Notes on a nanobody against a DUF4832 domain-containing protein

The surface covered by the binder is a mixed one. Part of it is formed by strands with greasy side chains, and around them lie loops carrying polar groups, small residues and a few charges. Such a surface can reward nonpolar packing, hydrogen bonding and charge pairing, each in its own place. The target is a DUF4832 domain-containing protein from Pontiella desulfatans, and the sequence shown may be one domain of it. The binder is a nanobody, which meets its target mainly through three loops, CDR1, CDR2 and CDR3. All structures and outcomes here were computed, not measured.

Target sequence: MDSGMFNRKTWTHARKARGIECVRKMGYEFHIPQAEYHEDAGRLTISFQIENRGVAPFYHAWPIELALLSNEQTEAAPQKTNETLLHILPGAPPKGIQLGIDVSACSPGSHKILLRVPNPLPGAAPVRFANRSQDQDLAGWITLGTVQIR
Starting binder sequence: QVQLVESGGGSVQAGGSLRLSCAASGNTTINLIMGWFRQGPGKEREGVASIKRRDGRTYYTDSVKGRFTISQDNAKNTIYLQMNSLKPEDTAMYFCAGAWFVIGSVLSVSNYNYWGRGTQVTVSS

In silico complex, binder last:
């Protein structure tokens, strides 16, 4: 009964939905439910939590990368952090991360705070997060928020 | 999008002076922290000096404090490294580098996104 009985258009959409759900059930699903950030005297502090809503941990020590994107930029220069997605277990309490960033040399104004975890394999896409802001301001990046840099 | 070109390297006797230049071109408005790095024979690349171009604040590794001065000419999108009282241990390939922001030390190699090809400085005793 699993062959050819369905409307092709309807079957394609249902198959796509099941495919997405199967990936979630067989792997990780990272989500940042909230982020806090504060700029003072050229110092930007960013605090956020990462939870794994999937069924498996992530086993690679790929660095989390951060970027600031101003209105004048179409590309971001990533900066590696010392943080990874290791040990963020499905169903466990979220992992808290706090970063201190020297932004005293940045142009004043509005900056998007972007985050990604790149795959070191050439041509491979970064880890995709479950956040609604995935790819919002730049492909392959999630946006944590917007900060005003004085 | 940023291109960095070093110049001013060469050979000098100990106690002498050299002035390095690094001209930046391309989208230089986003290259807000610039620095000089060096790599000596058999050594890892290390930070020497850096400057925050917007406010002019400077930073130096301990071994060059009082002898080296980093400066800038924003009209020419150029930074300089004045190296005085040179010692044989200053012999290295010197690199210009740029970054938008820094996590941790402004002298850490890992924070810099754009690099020049380097200019050789040789100090003979």

Residues are numbered sequentially along each chain. On the target, the strand part of the surface comprised Leu66, Ala67, Leu68, Gly100, Ile101 and Asp102. The loop part included Glu72, Gln73, the stretch from Glu75 to Thr81, and the stretch from Val103 to Pro108. Each candidate was compared with the reference, meaning the best design so far. The starting design could not be placed reliably on the target, so the first comparisons lack a trustworthy list of old contacts.

1. The first replacement was Tyr114→Leu, late in the binder's CDR3. What Tyr114 touched could not be read from the starting model. For the Tyr114→Leu candidate, the predicted binding affinity declined. The new model gave no dependable contacts for Leu114 either. The loss of an aromatic ring and its polar hydroxyl may have mattered, but the contacts cannot confirm it. The starting design remained the reference.

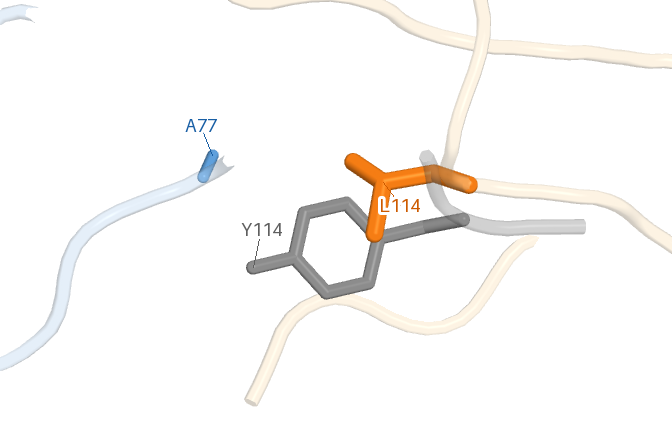
Close-up of Tyr114→Leu with the target's Ala77; in the close-ups the old side chain is gray, the new one orange and the target's residues blue. Each close-up shows one of several predicted models, with close polar atoms joined by dashes; the text follows the consensus of the predictions, so the two can differ.

2. Ile33→Leu changed a CDR1 residue whose contacts were likewise unclear. The replacement was predicted to render the binder about as potent at binding the target as the reference. Leu33 grazed the target's Ala105. The two side chains are similar in size and both nonpolar, which probably explains the small effect. The replacement was not carried forward.

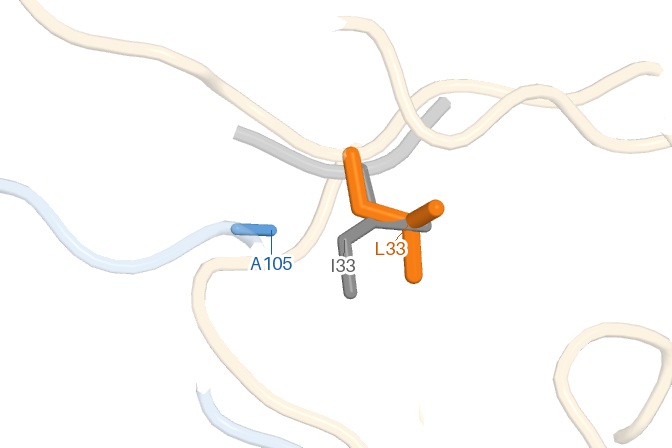
Close-up of Ile33→Leu in the binder, with the target's Ala105.

3. Asn113→Asp exchanged a neutral CDR3 side chain for a negatively charged one of similar size. The old contacts were again unresolved. Predicted binding after Asn113→Asp was weaker. No reliable placement emerged for Asp113, so the cause stays open, though the added negative charge is a plausible one. The reference was unchanged.

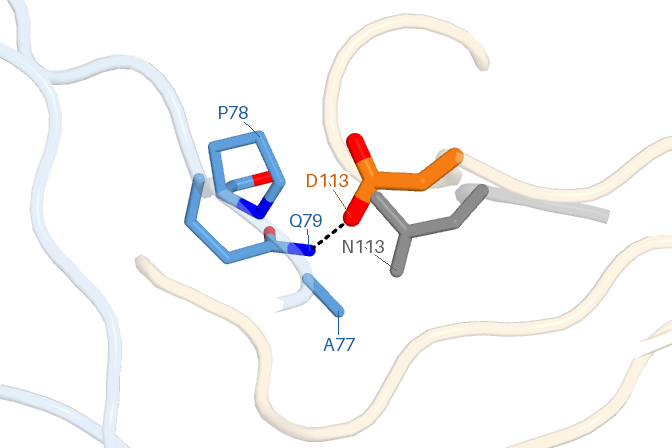
Close-up of Asn113→Asp in the binder, with the target's Ala77, Pro78 and Gln79.

4. Ile103→Leu, in the middle of CDR3, swapped one nonpolar side chain for another of the same size but different shape. Ile103 had no readable contacts. It was Ile103→Leu that was being evaluated, and the resulting binder was predicted to be a tighter binder of the target than the reference. Leu103 packed against the target's Gln79 and Thr81. Its shape may suit this spot better, but without the old contacts that is only an inference. This candidate became the reference.

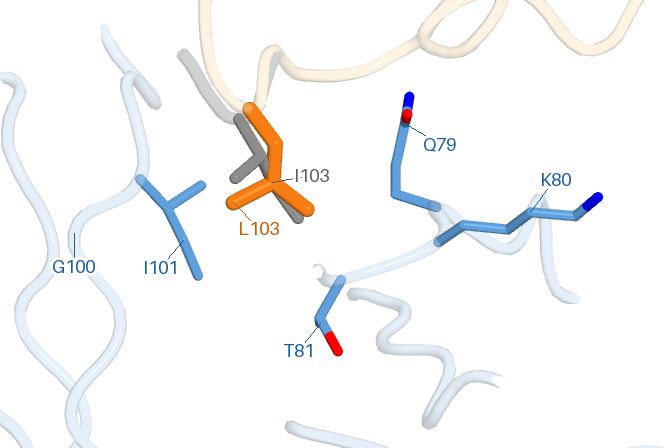
Close-up of Ile103→Leu in the binder, with the target's Gln79, Lys80, Thr81, Gly100 and Ile101.

5. The next candidate paired Ile33→Tyr with Asn113→Ile. In the new reference, whose contacts could be read, Ile33 packed against the target's Ala105. Asn113 packed against Ala77, and its side chain hydrogen-bonded to the backbone of Pro78. With both replacements, the binder was predicted to associate with the target far less readily than the reference. No dependable pose remained to show new contacts. Since the two changes came together, neither can be blamed from this result alone, and neither was kept.

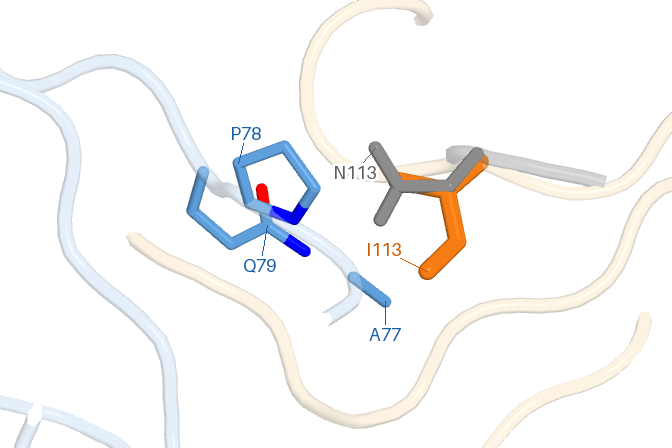
Close-up of Asn113→Ile, with the variant laid onto the earlier design's pose and the target's Ala77, Pro78 and Gln79 drawn.

6. Ile33→Tyr was then examined alone, again replacing the CDR1 side chain that packed against the target's Ala105. The candidate was built from the reference; toward the target, it was predicted to be much the weaker binder. Its placement was too uncertain for Tyr33's contacts to be read. Tyrosine is bulkier and more polar than isoleucine, and either property may have been unwelcome beside a small alanine. The reference stood.

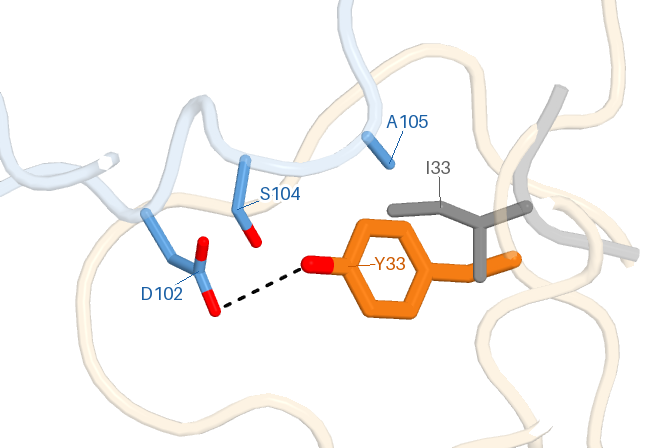
Close-up of Ile33→Tyr in the binder, with the target's Asp102, Ser104 and Ala105.

7. Val109→Pro altered a CDR3 residue that had no steady contact with the target. For the Val109→Pro candidate, the predicted binding affinity declined. The model offered no trustworthy new contacts. Proline restricts the backbone, so the loop's shape may have suffered, an indirect effect that the contacts neither show nor exclude. The replacement was dropped.

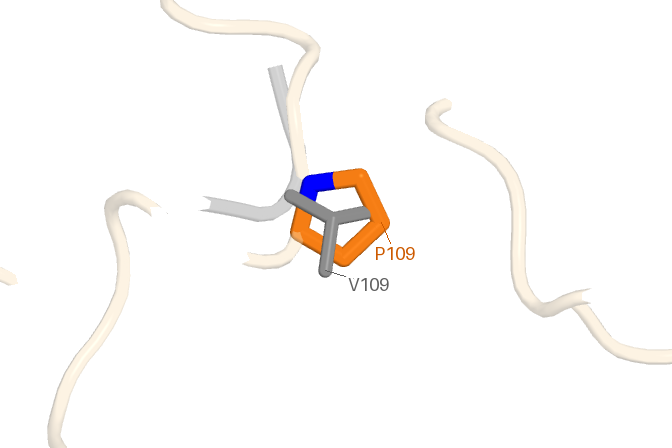
Close-up of Val109→Pro in the binder, with no target residue close enough to be drawn.

8. Two CDR3 replacements came together: Phe101→Arg and Asn111→Thr. Phe101 had packed against the target's Leu66, Ala67, Leu68, Gln79 and Ile101, while its backbone hydrogen-bonded to Gln79. The backbone of Asn111 also hydrogen-bonded to Gln79. The pair was predicted to render the binder far less potent at binding the target than the reference. No reliable new contacts could be assigned. A charged arginine is a poor substitute for an aromatic ring among nonpolar residues, but the share of each change is unknown. The reference was retained.

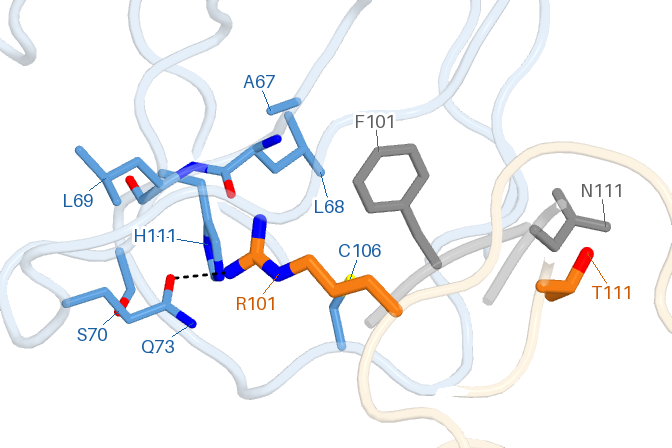
Close-up of Phe101→Arg with Asn111→Thr, and the target's Ala67, Leu68, Leu69, Ser70, Gln73, Cys106 and His111.

9. Arg54→Gly, in CDR2, was combined with Asn111→Gln, in CDR3. Arg54 had packed against the target's Pro108, and the backbone of Asn111 had hydrogen-bonded to Gln79. Predicted binding after Arg54→Gly and Asn111→Gln was far weaker. The pose was no longer dependable. Glycine removes the whole arginine side chain, which may have contributed, but this pair does not separate the two effects. Neither change was kept.

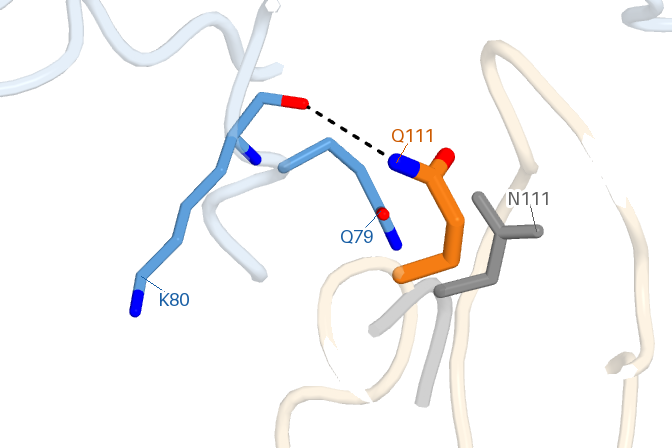
Close-up of Asn111→Gln in the binder, with the target's Gln79 and Lys80.

10. Arg54→Phe tested the CDR2 position alone, replacing the long, charged side chain that packed against the target's Pro108. It was Arg54→Phe that was being evaluated, and the resulting binder was predicted to be a far looser binder of the target than the reference. Phe54 had no reliably modelled contacts. Phenylalanine is large but uncharged, so bulk alone was evidently not enough; the loss of positive charge may have mattered. The reference did not change.

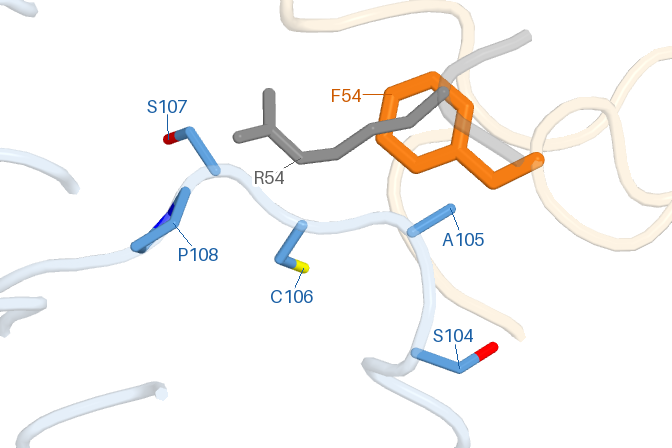
Close-up of Arg54→Phe in the binder, with the target's Ser104, Ala105, Cys106, Ser107 and Pro108.

11. Phe101→Leu kept a nonpolar side chain in CDR3 but removed the aromatic ring. Phe101 had packed against the target's Leu66, Ala67, Leu68, Gln79 and Ile101, with a backbone hydrogen bond to Gln79. With Leu101, the binder was predicted to associate with the target less readily than the reference. No firm new contacts could be read. Leucine's smaller side chain probably filled this broad nonpolar site less well. Phe101 was kept.

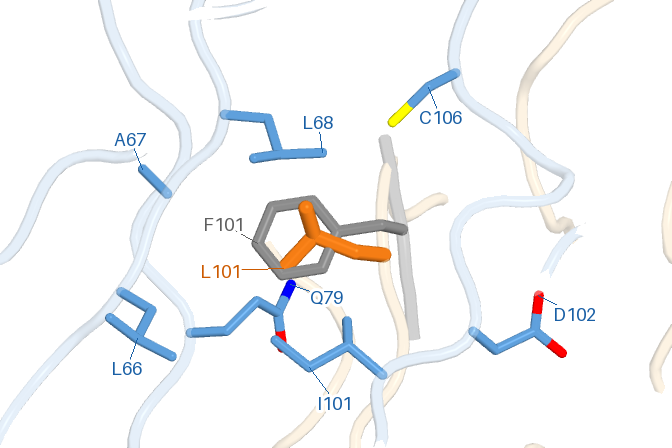
Close-up of Phe101→Leu in the binder, with the target's Leu66, Ala67, Leu68, Gln79, Ile101, Asp102 and Cys106.

12. Arg54→Ser put a small, polar, uncharged side chain at the CDR2 position that packed against the target's Pro108. The candidate was built from the reference; toward the target, it was predicted to be much the weaker binder. Contacts for Ser54 could not be established. Serine lacks both the reach and the charge of arginine, and either loss could contribute. The reference stayed in place.

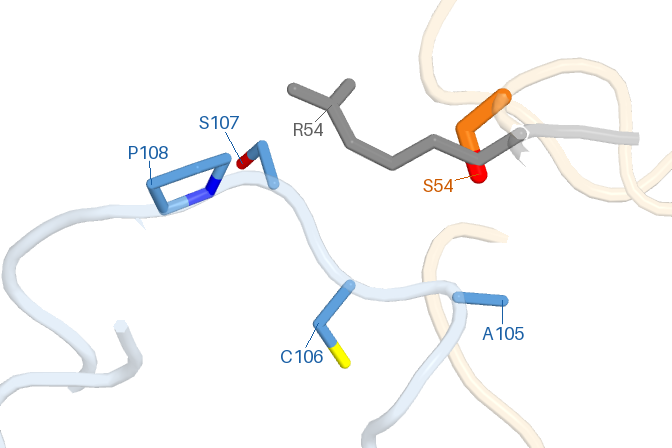
Close-up of Arg54→Ser in the binder, with the target's Ala105, Cys106, Ser107 and Pro108.

13. Ser110→Phe introduced a large aromatic side chain in CDR3, where Ser110 had made only slight contact with the target's Gln79. For the Ser110→Phe candidate, the predicted binding affinity declined. The model gave no dependable view of Phe110 against the target. The much greater bulk may have been hard to accommodate. Ser110 was retained.

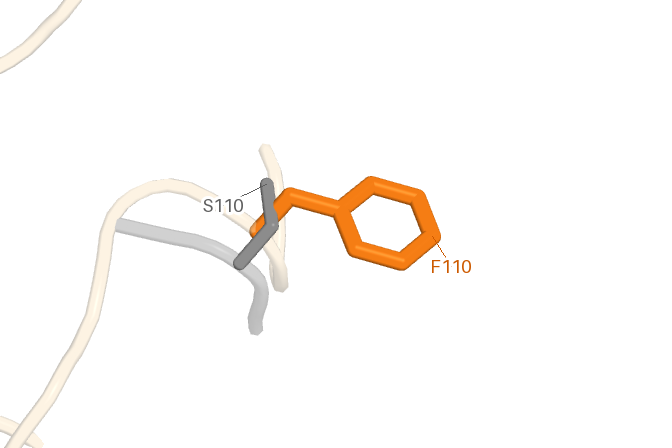
Close-up of Ser110→Phe in the binder, with no target residue close enough to be drawn.

14. Asn31→Leu in CDR1 was joined with Lys52→Gln in CDR2. Asn31 had packed against the target's Ser107. Lys52 had formed a salt bridge with Asp102, hydrogen-bonded to Ser104 and packed against Ala105. The pair was predicted to render the binder far less potent at binding the target than the reference. No reliable replacement contacts appeared. Glutamine has no charge with which to keep the salt bridge, a likely cost, although Asn31→Leu may also have contributed. Both changes were set aside.

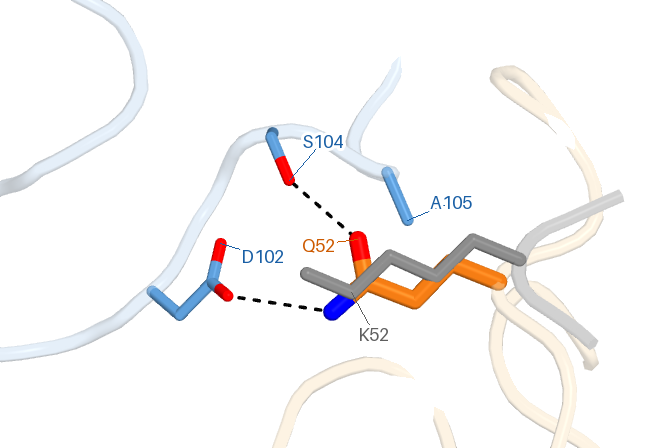
Close-up of Lys52→Gln in the binder, with the target's Asp102, Ser104 and Ala105.

15. Asn27→Lys added a positive charge in CDR1, where Asn27 had lightly touched the target's Glu72. Predicted binding after Asn27→Lys was weaker. Lysine could in principle attract the negatively charged glutamate, but no dependable pose showed such a pairing. The contacts therefore do not explain the decline. Asn27 remained in the reference.

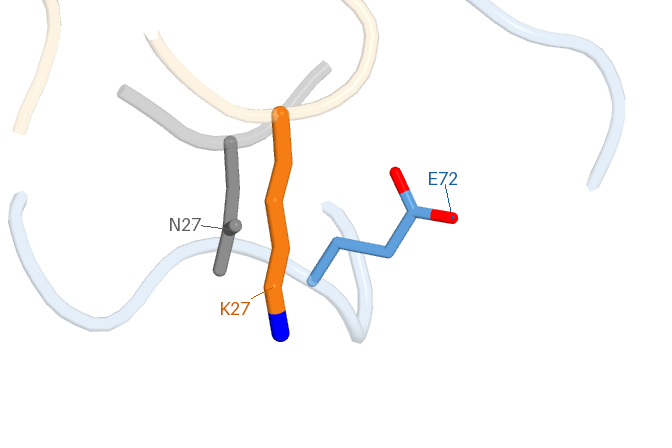
Close-up of Asn27→Lys in the binder, with the target's Glu72.

16. Trp100→Gln replaced a large aromatic side chain in CDR3 with a smaller polar one. Trp100 had made only slight contact with the target's Gln73, Ala77 and Cys106. It was Trp100→Gln that was being evaluated, and the resulting binder was predicted to be a far tighter binder of the target than the reference. Gln100's side chain hydrogen-bonded to Gln73 and to the backbone of Leu68. Elsewhere, Ile30 gained packing against Gln73, and Leu32 against Ala105 and Cys106, while Asn31 lost Ser107. The new polar contacts probably suited this site better than the tryptophan's loose ones. This candidate became the reference.

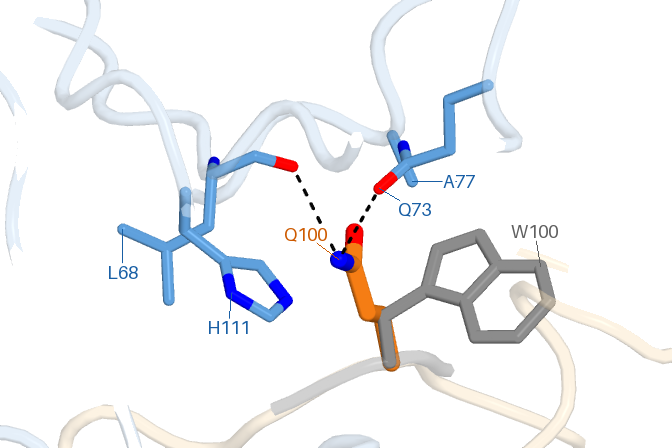
Close-up of Trp100→Gln in the binder, with the target's Leu68, Gln73, Ala77 and His111.

17. Leu32→Asn and Ile33→Tyr changed neighboring CDR1 residues. Leu32 had packed against the target's Ala105 and Cys106, and Ile33 against Ala105. With both replacements, the binder was predicted to associate with the target far less readily than the reference. Asn32 kept only Ala105. Tyr33 still packed there and hydrogen-bonded to both the side chain and the backbone of Asp102. Arg54 gained Ala105, but Val102 lost its packing against Asp102, and Leu103 lost Gln79. The added hydrogen bonds apparently did not repay the disruption elsewhere. Neither change was adopted.

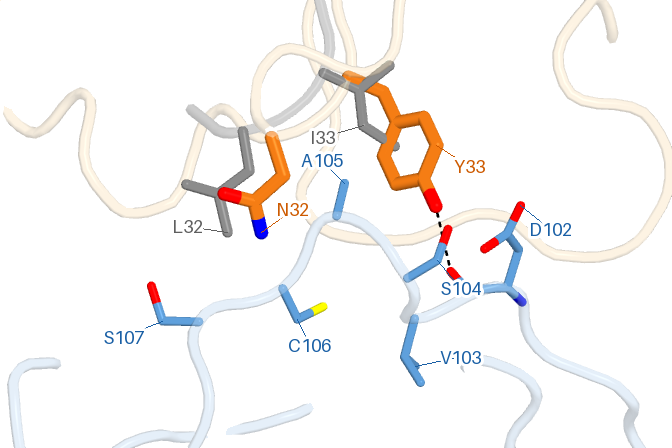
Close-up of Leu32→Asn with Ile33→Tyr, and the target's Asp102, Val103, Ser104, Ala105, Cys106 and Ser107.

18. Leu32→Asn in CDR1 was combined with Asn113→Ile in CDR3. Leu32 had packed against the target's Ala105 and Cys106. Asn113 had packed against Ala77 and hydrogen-bonded to Gln79 and to the backbone of Pro78. The candidate was built from the reference; toward the target, it was predicted to be the stronger binder. Asn32 kept Ala105 but lost Cys106. Ile113 packed against Ala77, Pro78 and Gln79, and the backbone of Gln100 gained a hydrogen bond to Gln79. Broader nonpolar packing by Ile113 may have helped, but the two contributions were not separated. Both replacements entered the reference.

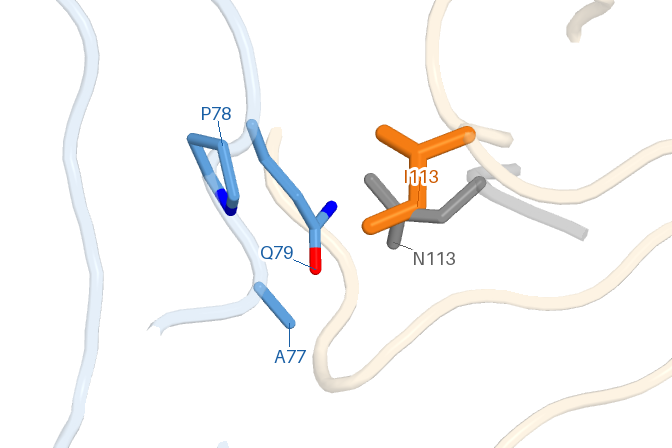
Close-up of Asn113→Ile in the binder, with the target's Ala77, Pro78 and Gln79.

This last candidate was the overall best, predicted to bind far more strongly than the starting design. It carried Leu32→Asn, Trp100→Gln, Ile103→Leu and Asn113→Ile, and its modelled interface was confident.

Final binder sequence: QVQLVESGGGSVQAGGSLRLSCAASGNTTINNIMGWFRQGPGKEREGVASIKRRDGRTYYTDSVKGRFTISQDNAKNTIYLQMNSLKPEDTAMYFCAGAQFVLGSVLSVSNYIYWGRGTQVTVSS

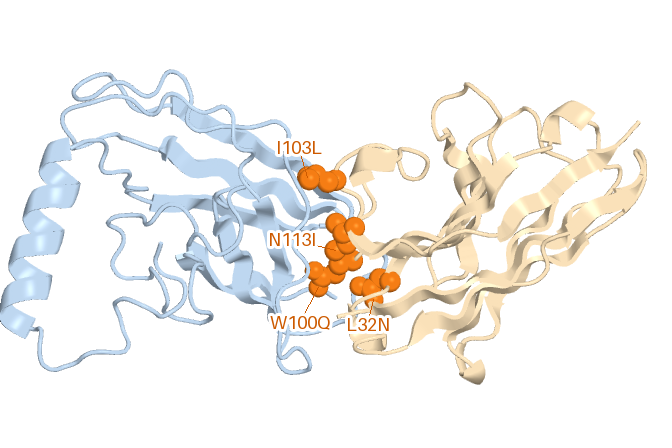
The whole final complex, with the target pale blue, the binder pale orange, and the side chains that differ from the start shown as orange spheres.

What this target wants from a binder, as far as the predictions show, begins with CDR3. They favor a large aromatic side chain at position 101, where Phe101 covers the target's nonpolar strand residues; leucine was worse there, and arginine failed in a pair. Position 100 favors a polar side chain able to hydrogen-bond to Gln73 and the backbone of Leu68. Leucine is favored over isoleucine at 103, near Gln79 and Thr81. At 113, a nonpolar isoleucine looks promising beside Ala77 and Pro78, though its gain came alongside Leu32→Asn; a negative charge there was unfavorable.

In CDR1, position 33 favors a modest nonpolar side chain against Ala105. Leucine was tolerated in place of isoleucine, whereas tyrosine accompanied a large predicted loss every time, even when it made new hydrogen bonds. In CDR2, the predictions favor keeping Arg54 near Ala105, Ser107 and Pro108: phenylalanine and serine each failed alone, and glycine failed in a pair. Lys52 is worth keeping for its salt bridge with Asp102, although its replacement was never tested alone.

The predictions also advise against proline at 109, phenylalanine at 110, leucine at 114 and lysine at 27, even though the original residues showed little or no clear contact. The role of Asn111 remains unsettled, because its replacements always came with another change. The broader lesson is to match each side chain to its local surroundings, and to weigh any new contact against what the rest of the interface may lose.